# Refining a Nanobody Against the Helices of CutA

## The target and its site

The target is CutA, the divalent-cation tolerance protein, here from Campylobacterota; it belongs to a widespread family of small proteins linked in bacteria to tolerance of metal ions. The binder is a nanobody of 112 residues, numbered sequentially along the chain.

Target sequence: MKVSDYCTITTTTDNQENVELITQTLLQKELAACVQTSSIESSYRWRGKIITSKEIRLDIKTKVSLFDEVKEAIEALHTYDVPEILMIKIDAASHNYLHWIDDETVKPHYTETVTDALLQKL

Starting binder sequence: EVQLVESGGGLVQAGGSLRLSCVASGISIENHVLAWYRQPPGNERDWVATIFRTYTSYADSVKGRFTVSRDNAKNTLYLQMNSLEPEDTATYYCWDLDSKIWGQGTLVTVSS

Folding the sequences together gives this model.
Amino acid sequence: MKVSDYCTITTTTDNQENVELITQTLLQKELAACVQTSSIESSYRWRGKIITSKEIRLDIKTKVSLFDEVKEAIEALHTYDVPEILMIKIDAASHNYLHWIDDETVKPHYTETVTDALLQKL
Amino acid sequence: EVQLVESGGGLVQAGGSLRLSCVASGISIENHVLAWYRQPPGNERDWVATIFRTYTSYADSVKGRFTVSRDNAKNTLYLQMNSLEPEDTATYYCWDLDSKIWGQGTLVTVSS
């Protein structure tokens, strides 16, 4: 397992229904191990003026290999025409956390749910 | 052999209601992400609504007027359209994210 195989994907939306739709889809399809949300204010230029709006940021913990599937799901689920979909690879993390990301995302399932290391079932 | 077949389109007066159906065959849609899109005459296809299980999301232009739903036993996706306006005139398509399949479309015409 390499730390660079794991990432956080970020997206933002402006309503709770969209948060719930995205969160439930990604988790139930095992495309993400975790979806964390935070209330944010976004400031940006729009039609020559700087505006500020309230949004909800989603931080999605998953594997780099799942980025394309996560991106396609977000594009289909998102209410914005051009949603933020950014991948940030992880430079360092505890390996138990990375192991948990593996366990909670789409892959060949090890029988009996190895409680420690996945490889002793091989 | 996977197919999505829309039905229920037709001519309706402004302020009226219509219910569209999308029957899937060759697949079970139970755990699929399903959506409705529409293509107004001479325009690009626009997103209308999406459903996954009980979770839904709607385009701003249809919120409060349209309701997406599903009946897993009938393998069918629905779009209930209320308070129809002439700008809702379009060919309506169902789409399944998981299978990447589109239906053939059903025409809705809203007269003033």

The site is mostly helical. One stretch of the target runs from E17 to K29, another from E69 to L77, and the loop residues N15 and T79 lie at the edge. It offers small greasy patches (L21, A73, A76, L77) among charged and polar side chains.

In the starting design, the binder's second loop covers the first stretch: F52 lies against Q24, T25, Q28 and K29, while Y55 covers E20, L21 and Q24. The third loop meets the other stretch through W95, L97 and K100, and its D98 forms a salt bridge with the target's K29. Every effect described here is read from a structure prediction model's score for the interface; the structures are computed too, and nothing has been measured.

## The first and second loops

The first mutant carries H32->D, in the binder's first loop. Predicted affinity for the target after H32->D: reduced. The original histidine only grazes the target's K29, and so does the aspartate. Y55 even gains a hydrogen bond to Q24, so the contacts do not explain the loss. The template remains the starting design.

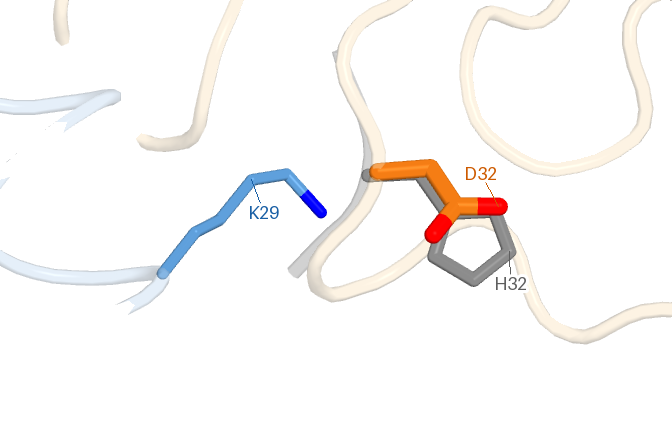
H32->D near the target's K29, with the old side chain in gray, the new one in orange and the target in blue. Throughout, dashed lines are the polar contacts of just the one model drawn; the text follows the consensus of the predictions, so the two can differ.

Next comes S57->D, at the end of the second loop. For the S57->D variant, the predicted strength of binding shrinks greatly. The serine sits lightly beside the target's N18, L21, L77 and T79; with aspartate, the model no longer settles on a reliable placement. A negative charge next to leucines is probably poorly accommodated. The template is kept.

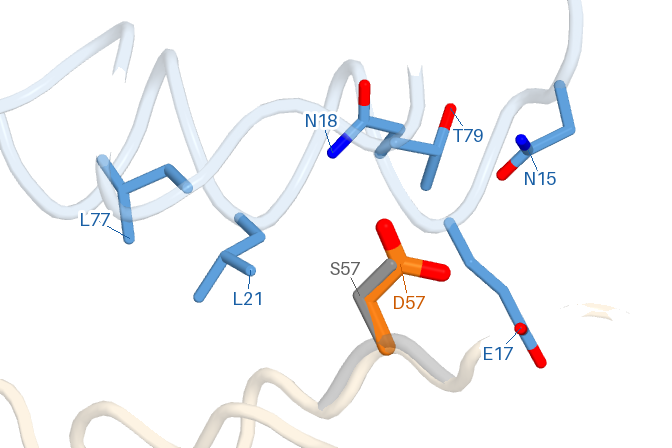
S57->D laid onto the earlier design's pose, with the target's N15, E17, N18, L21, L77 and T79.

The next mutant, F52->G, strips a side chain from the middle of the second loop. Relative to the template, F52->G greatly weakens the predicted association with the target. F52 spreads over the target's Q24, T25, Q28 and K29, and glycine has no side chain to replace that cover, which probably accounts for the loss of a dependable pose. The change is dropped.

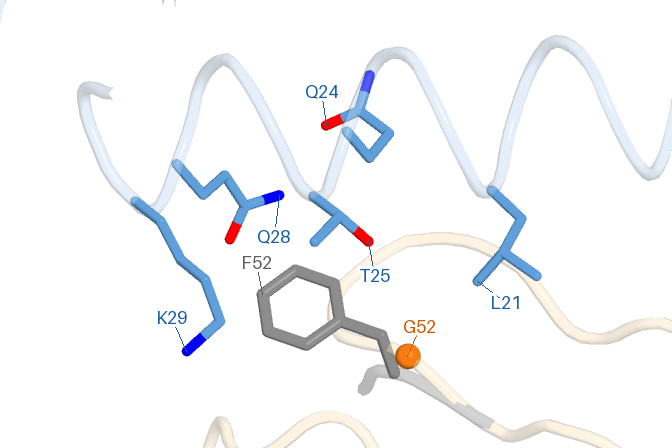
F52->G laid onto the earlier design's pose, with the target's L21, Q24, T25, Q28 and K29.

The first loop is changed again, this time with H32->Q. The predicted outcome of H32->Q for engagement of the target is a large loss. The histidine's light touch on K29 gives way to an interface the model cannot place with confidence. Glutamine is polar but lacks the histidine's aromatic ring, which may matter here, though so slight a contact is thin evidence. The template stands.

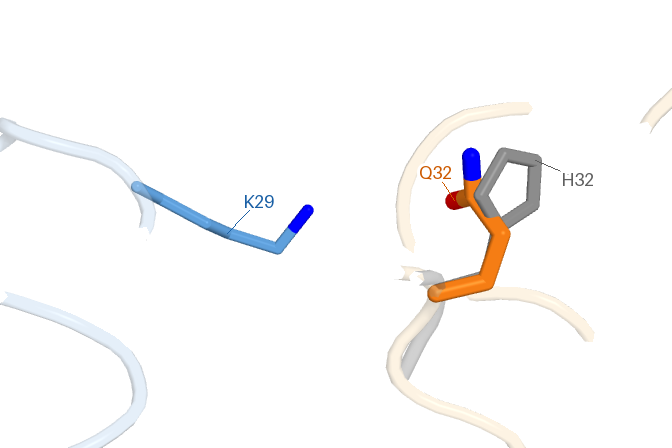
H32->Q near the target's K29.

In the second loop, Y55->I swaps a large aromatic side chain for a smaller, branched one. Predicted affinity for the target after Y55->I: reduced. Y55 covers the target's E20, L21 and Q24; isoleucine keeps L21 and Q24 but loses E20. Elsewhere, V33 no longer rests on L77, and T50 loses its hydrogen bond to the backbone of A76. The smaller side chain probably covers the helix less fully. The template does not change.

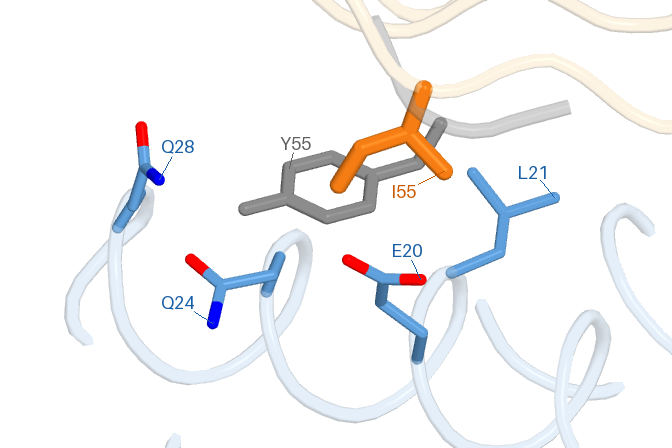
Y55->I beside the target's E20, L21, Q24 and Q28.

The next mutant pairs Y55->L with Y58->W, both in the second loop. For the Y55->L, Y58->W variant, the predicted strength of binding shrinks. Leucine still reaches the target's E20, L21 and Q24, while residue 58 trades a faint contact with T79 for an equally faint one with E17. T50 again loses its bond to the A76 backbone, and F52 leaves K29. Those lost contacts may contribute, but the pair does not show which change is responsible. Neither is carried forward.

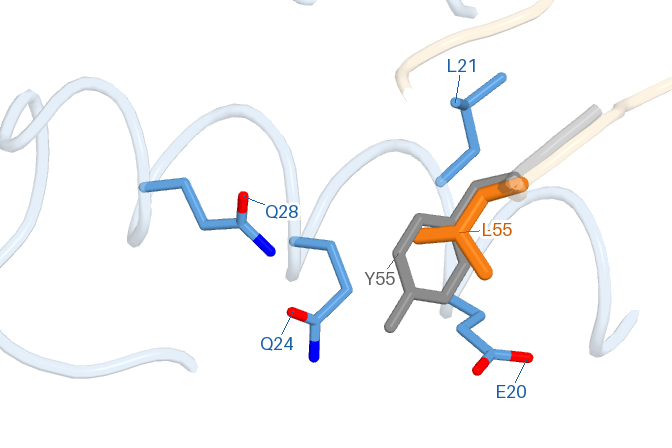
Y55->L beside the target's E20, L21, Q24 and Q28.

Another pair, T56->A with S57->Q, alters two neighbors in the second loop. Relative to the template, the pair strengthens the predicted association with the target. Residue 56 touches E17 and L21 only lightly, before and after. Residue 57 changes more: the serine's light contacts become a hydrogen bond to the target's N15 and firm packing against T79. Glutamine's longer, uncharged polar side chain probably suits this edge, though the two changes were not separated. Both enter the template.

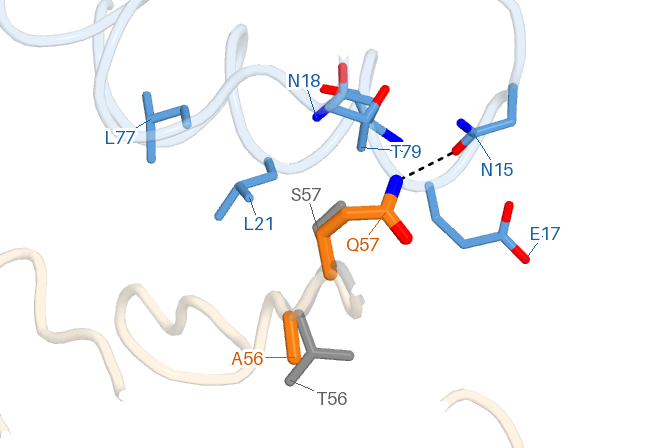
T56->A and S57->Q among the target's N15, E17, N18, L21, L77 and T79.

On this new template, Y55->Q puts a polar chain where the aromatic ring was. The predicted outcome of Y55->Q for engagement of the target is a large loss. The tyrosine's cover over E20, L21 and Q24 is gone, and no trustworthy pose replaces it. Glutamine is probably a poor substitute for a broad ring against L21. The template holds.

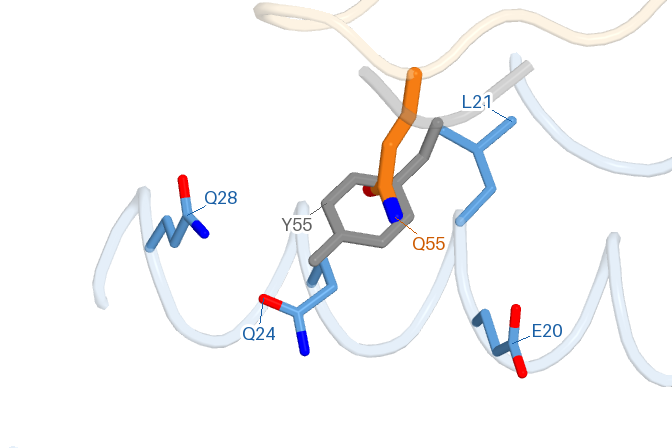
Y55->Q beside the target's E20, L21, Q24 and Q28.

## The charged third loop

D98->R reverses a charge in the binder's third loop. Predicted affinity for the target after D98->R: greatly reduced. The aspartate forms a salt bridge with the target's K29. Arginine would bring one positive charge toward another, and the likely repulsion fits the model's failure to find a convincing pose. The template keeps D98.

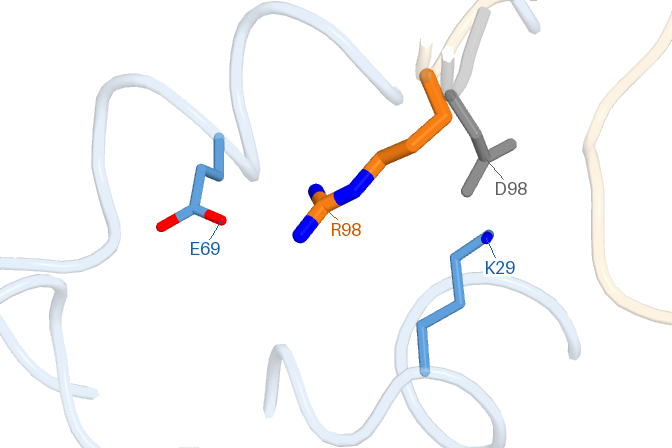
D98->R laid onto the earlier design's pose, with the target's K29 and E69.

Close by, K100->Y replaces a positive side chain with a neutral aromatic one. For the K100->Y variant, the predicted strength of binding shrinks. The lysine's salt bridge with the target's E72 becomes a hydrogen bond to the same residue. Meanwhile Q57 gives up its bond to N15, bonding to the backbone of N18 and packing there instead. Losing the attraction between opposite charges at E72 is the likeliest cost. The lysine stays.

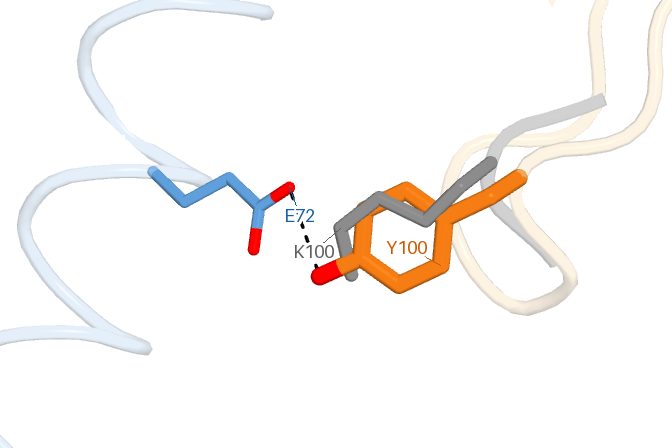
K100->Y beside the target's E72.

## The center of the second loop

T50->L enlarges a small side chain at the start of the second loop. Relative to the template, T50->L greatly weakens the predicted association with the target. In the template, T50 packs against the target's L21. Leucine is greasier, which might seem to suit that neighbor, yet the confident pose disappears; the larger side chain may simply not fit. The template is unchanged.

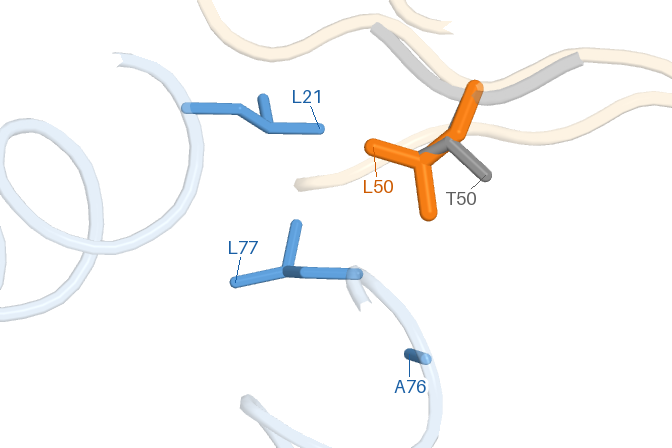
T50->L laid onto the earlier design's pose, with the target's L21, A76 and L77.

The following mutant combines T50->M with D98->V, one change in each of two loops. The predicted outcome of T50->M with D98->V for engagement of the target is a large loss. The first replaces the threonine resting on L21; the second removes the charge that pairs with K29. Losing that salt bridge probably hurts, but the shares of the two changes cannot be told apart, and no reliable contacts remain to compare. Both are discarded.

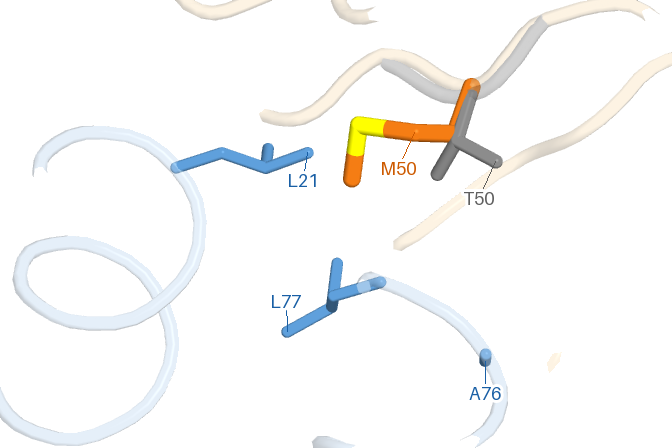
T50->M laid onto the earlier design's pose, with the target's L21, A76 and L77.

Y55->F removes only the tyrosine's hydroxyl group. Predicted affinity for the target after Y55->F: essentially unchanged. Phenylalanine covers the same E20, L21 and Q24. The aromatic ring, rather than the hydroxyl, therefore seems to do most of the work. With nothing gained, the template retains tyrosine.

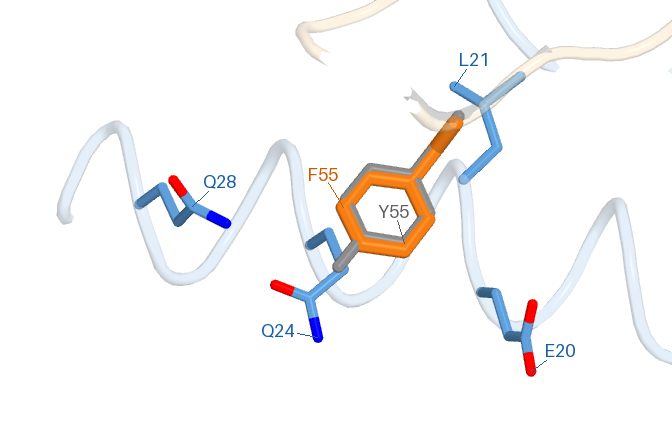
Y55->F beside the target's E20, L21, Q24 and Q28.

T50->V and F52->S arrive together in the second loop. For the T50->V, F52->S variant, the predicted strength of binding shrinks greatly. The template's threonine packs on L21 and its phenylalanine covers Q24, T25, Q28 and K29; afterward, neither position has a dependable contact. Serine is far too small to replace the ring, a probable part of the problem, but the valine's effect remains unknown. The template is retained.

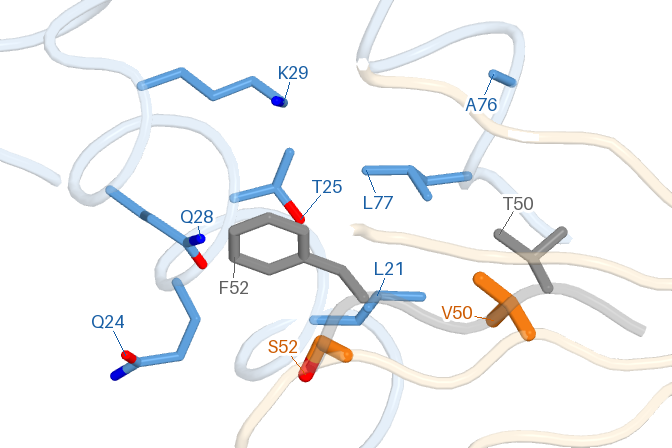
T50->V and F52->S among the target's L21, Q24, T25, Q28, K29, A76 and L77.

## The loop edges

N31->F places a large aromatic side chain in the first loop. Relative to the template, N31->F strengthens the predicted association with the target. Residue 31 is joined to the target's K29 by a hydrogen bond from the binder's own backbone, and that bond is the same before and after. The listed contacts therefore leave the gain unexplained. F31 joins the template.

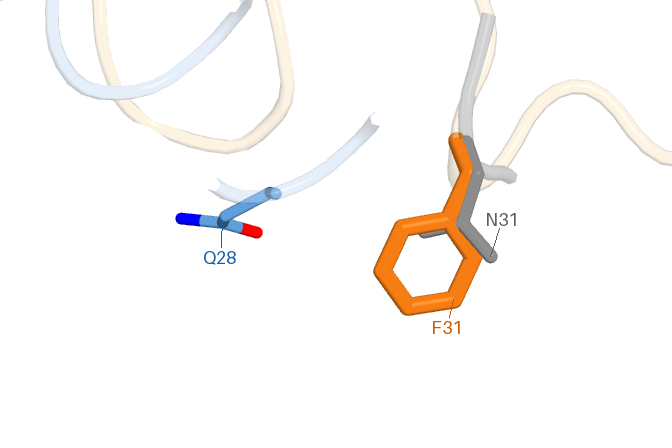
N31->F near the target's Q28.

T54->K adds a positive charge to the second loop. The predicted outcome of T54->K for engagement of the target is no real change. Neither the threonine nor the lysine has a steady contact with the target, which probably explains the indifference. The template keeps its threonine.

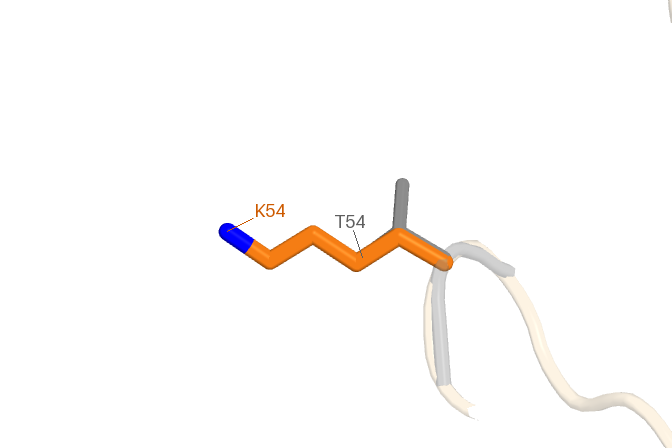
T54->K, with no target residue close enough to be drawn.

## Where the second and third loops grip

In the third loop, L97->Y exchanges a greasy side chain for a larger aromatic one with a hydroxyl group. Predicted affinity for the target after L97->Y: improved. The leucine packs against the target's E72 and A76. The tyrosine keeps both, adds A73, and forms a side-chain hydrogen bond to the A73 backbone. Greater size and added polarity probably both help. Y97 becomes part of the template.

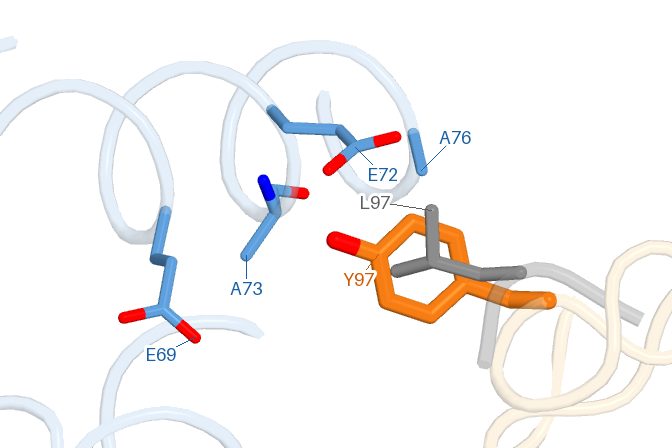
L97->Y beside the target's E69, E72, A73 and A76.

Y55->T puts a small polar side chain at the familiar second-loop position. For the Y55->T variant, the predicted strength of binding shrinks greatly. The ring's contacts with E20, L21 and Q24 are not replaced, and the pose loses its certainty. Threonine is probably too small to cover this part of the helix. The tyrosine stays.

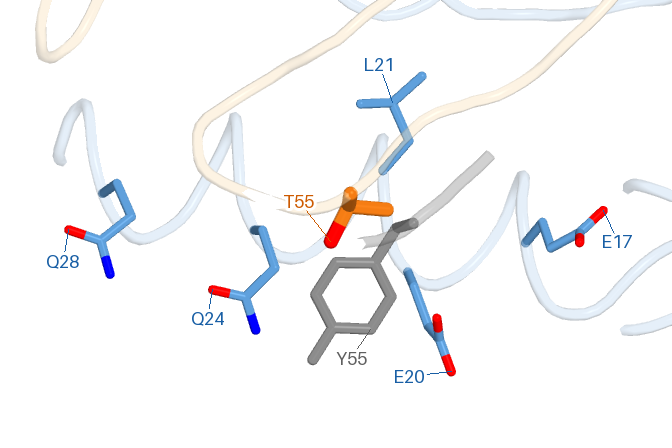
Y55->T beside the target's E17, E20, L21, Q24 and Q28.

The next mutant joins F52->W in the second loop to Y97->F in the third. Relative to the template, the pair greatly weakens the predicted association with the target. F52 covers Q24, T25, Q28 and K29, while Y97 packs on E72, A73 and A76 and bonds to the A73 backbone. Tryptophan is bulkier, and phenylalanine lacks the hydroxyl needed for that bond; either could be to blame, and the pair does not say which. Both are rejected.

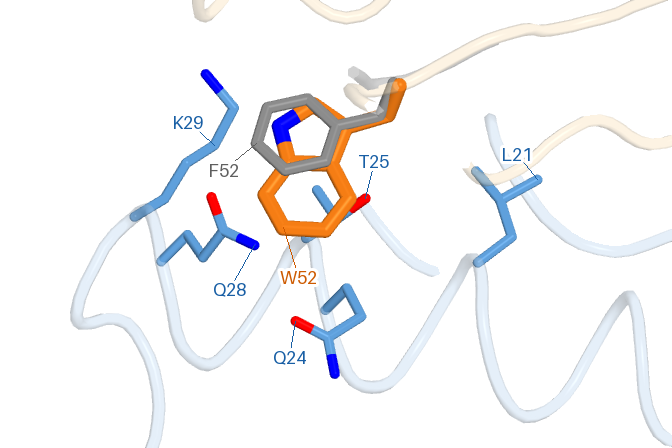
F52->W laid onto the earlier design's pose, with the target's L21, Q24, T25, Q28 and K29.

The best design overall is thus the template carrying N31->F, T56->A, S57->Q and L97->Y. Its predicted binding is far stronger than the starting design's, with a confidently modelled interface.

Final binder sequence: EVQLVESGGGLVQAGGSLRLSCVASGISIEFHVLAWYRQPPGNERDWVATIFRTYAQYADSVKGRFTVSRDNAKNTLYLQMNSLEPEDTATYYCWDYDSKIWGQGTLVTVSS

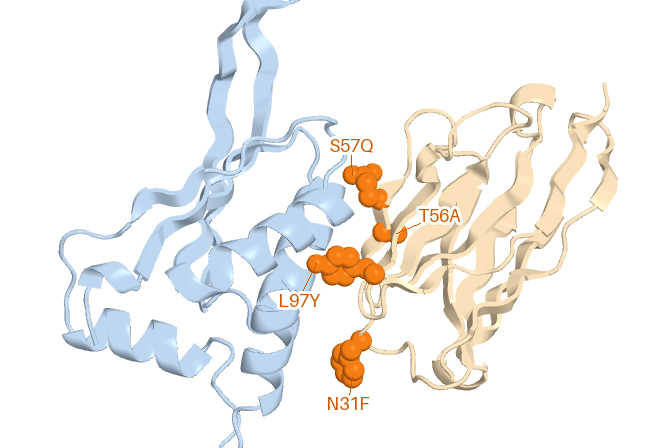
The whole final complex, with the target in pale blue, the binder in pale orange and the side chains that differ from the start as orange spheres.

## What this target wants from a binder

The predictions favor broad aromatic cover over the target's first helical stretch. At binder position 55, tyrosine and phenylalanine serve equally well, whereas isoleucine, glutamine and threonine all lose; leucine also loses, but alongside Y58->W. At position 52, phenylalanine is the best choice seen. Glycine alone is very costly, while serine and tryptophan failed only in company with other changes. Threonine suits position 50: leucine alone is a large loss, and methionine and valine remain unresolved because each was paired.

Charges should complement the target. A negative side chain at position 98 suits K29, and arginine there is strongly disfavored. A positive one at position 100 suits E72 better than neutral tyrosine does. At position 97, tyrosine improves on leucine against E72, A73 and A76; phenylalanine there was never tested alone.

At the edge near N15 and T79, a neutral polar glutamine at position 57 looks favorable, with the caveat that it came with T56->A, while aspartate is best avoided. In the first loop, histidine at position 32 is preferred to aspartate or glutamine, and phenylalanine at position 31 helps, both for reasons the contacts do not settle. Position 54 tolerates lysine but gains nothing from it. Overall, the predictions favor keeping the aromatic cover and the matched charges, and seeking gains where a longer or larger side chain can reach new contacts without disturbing them.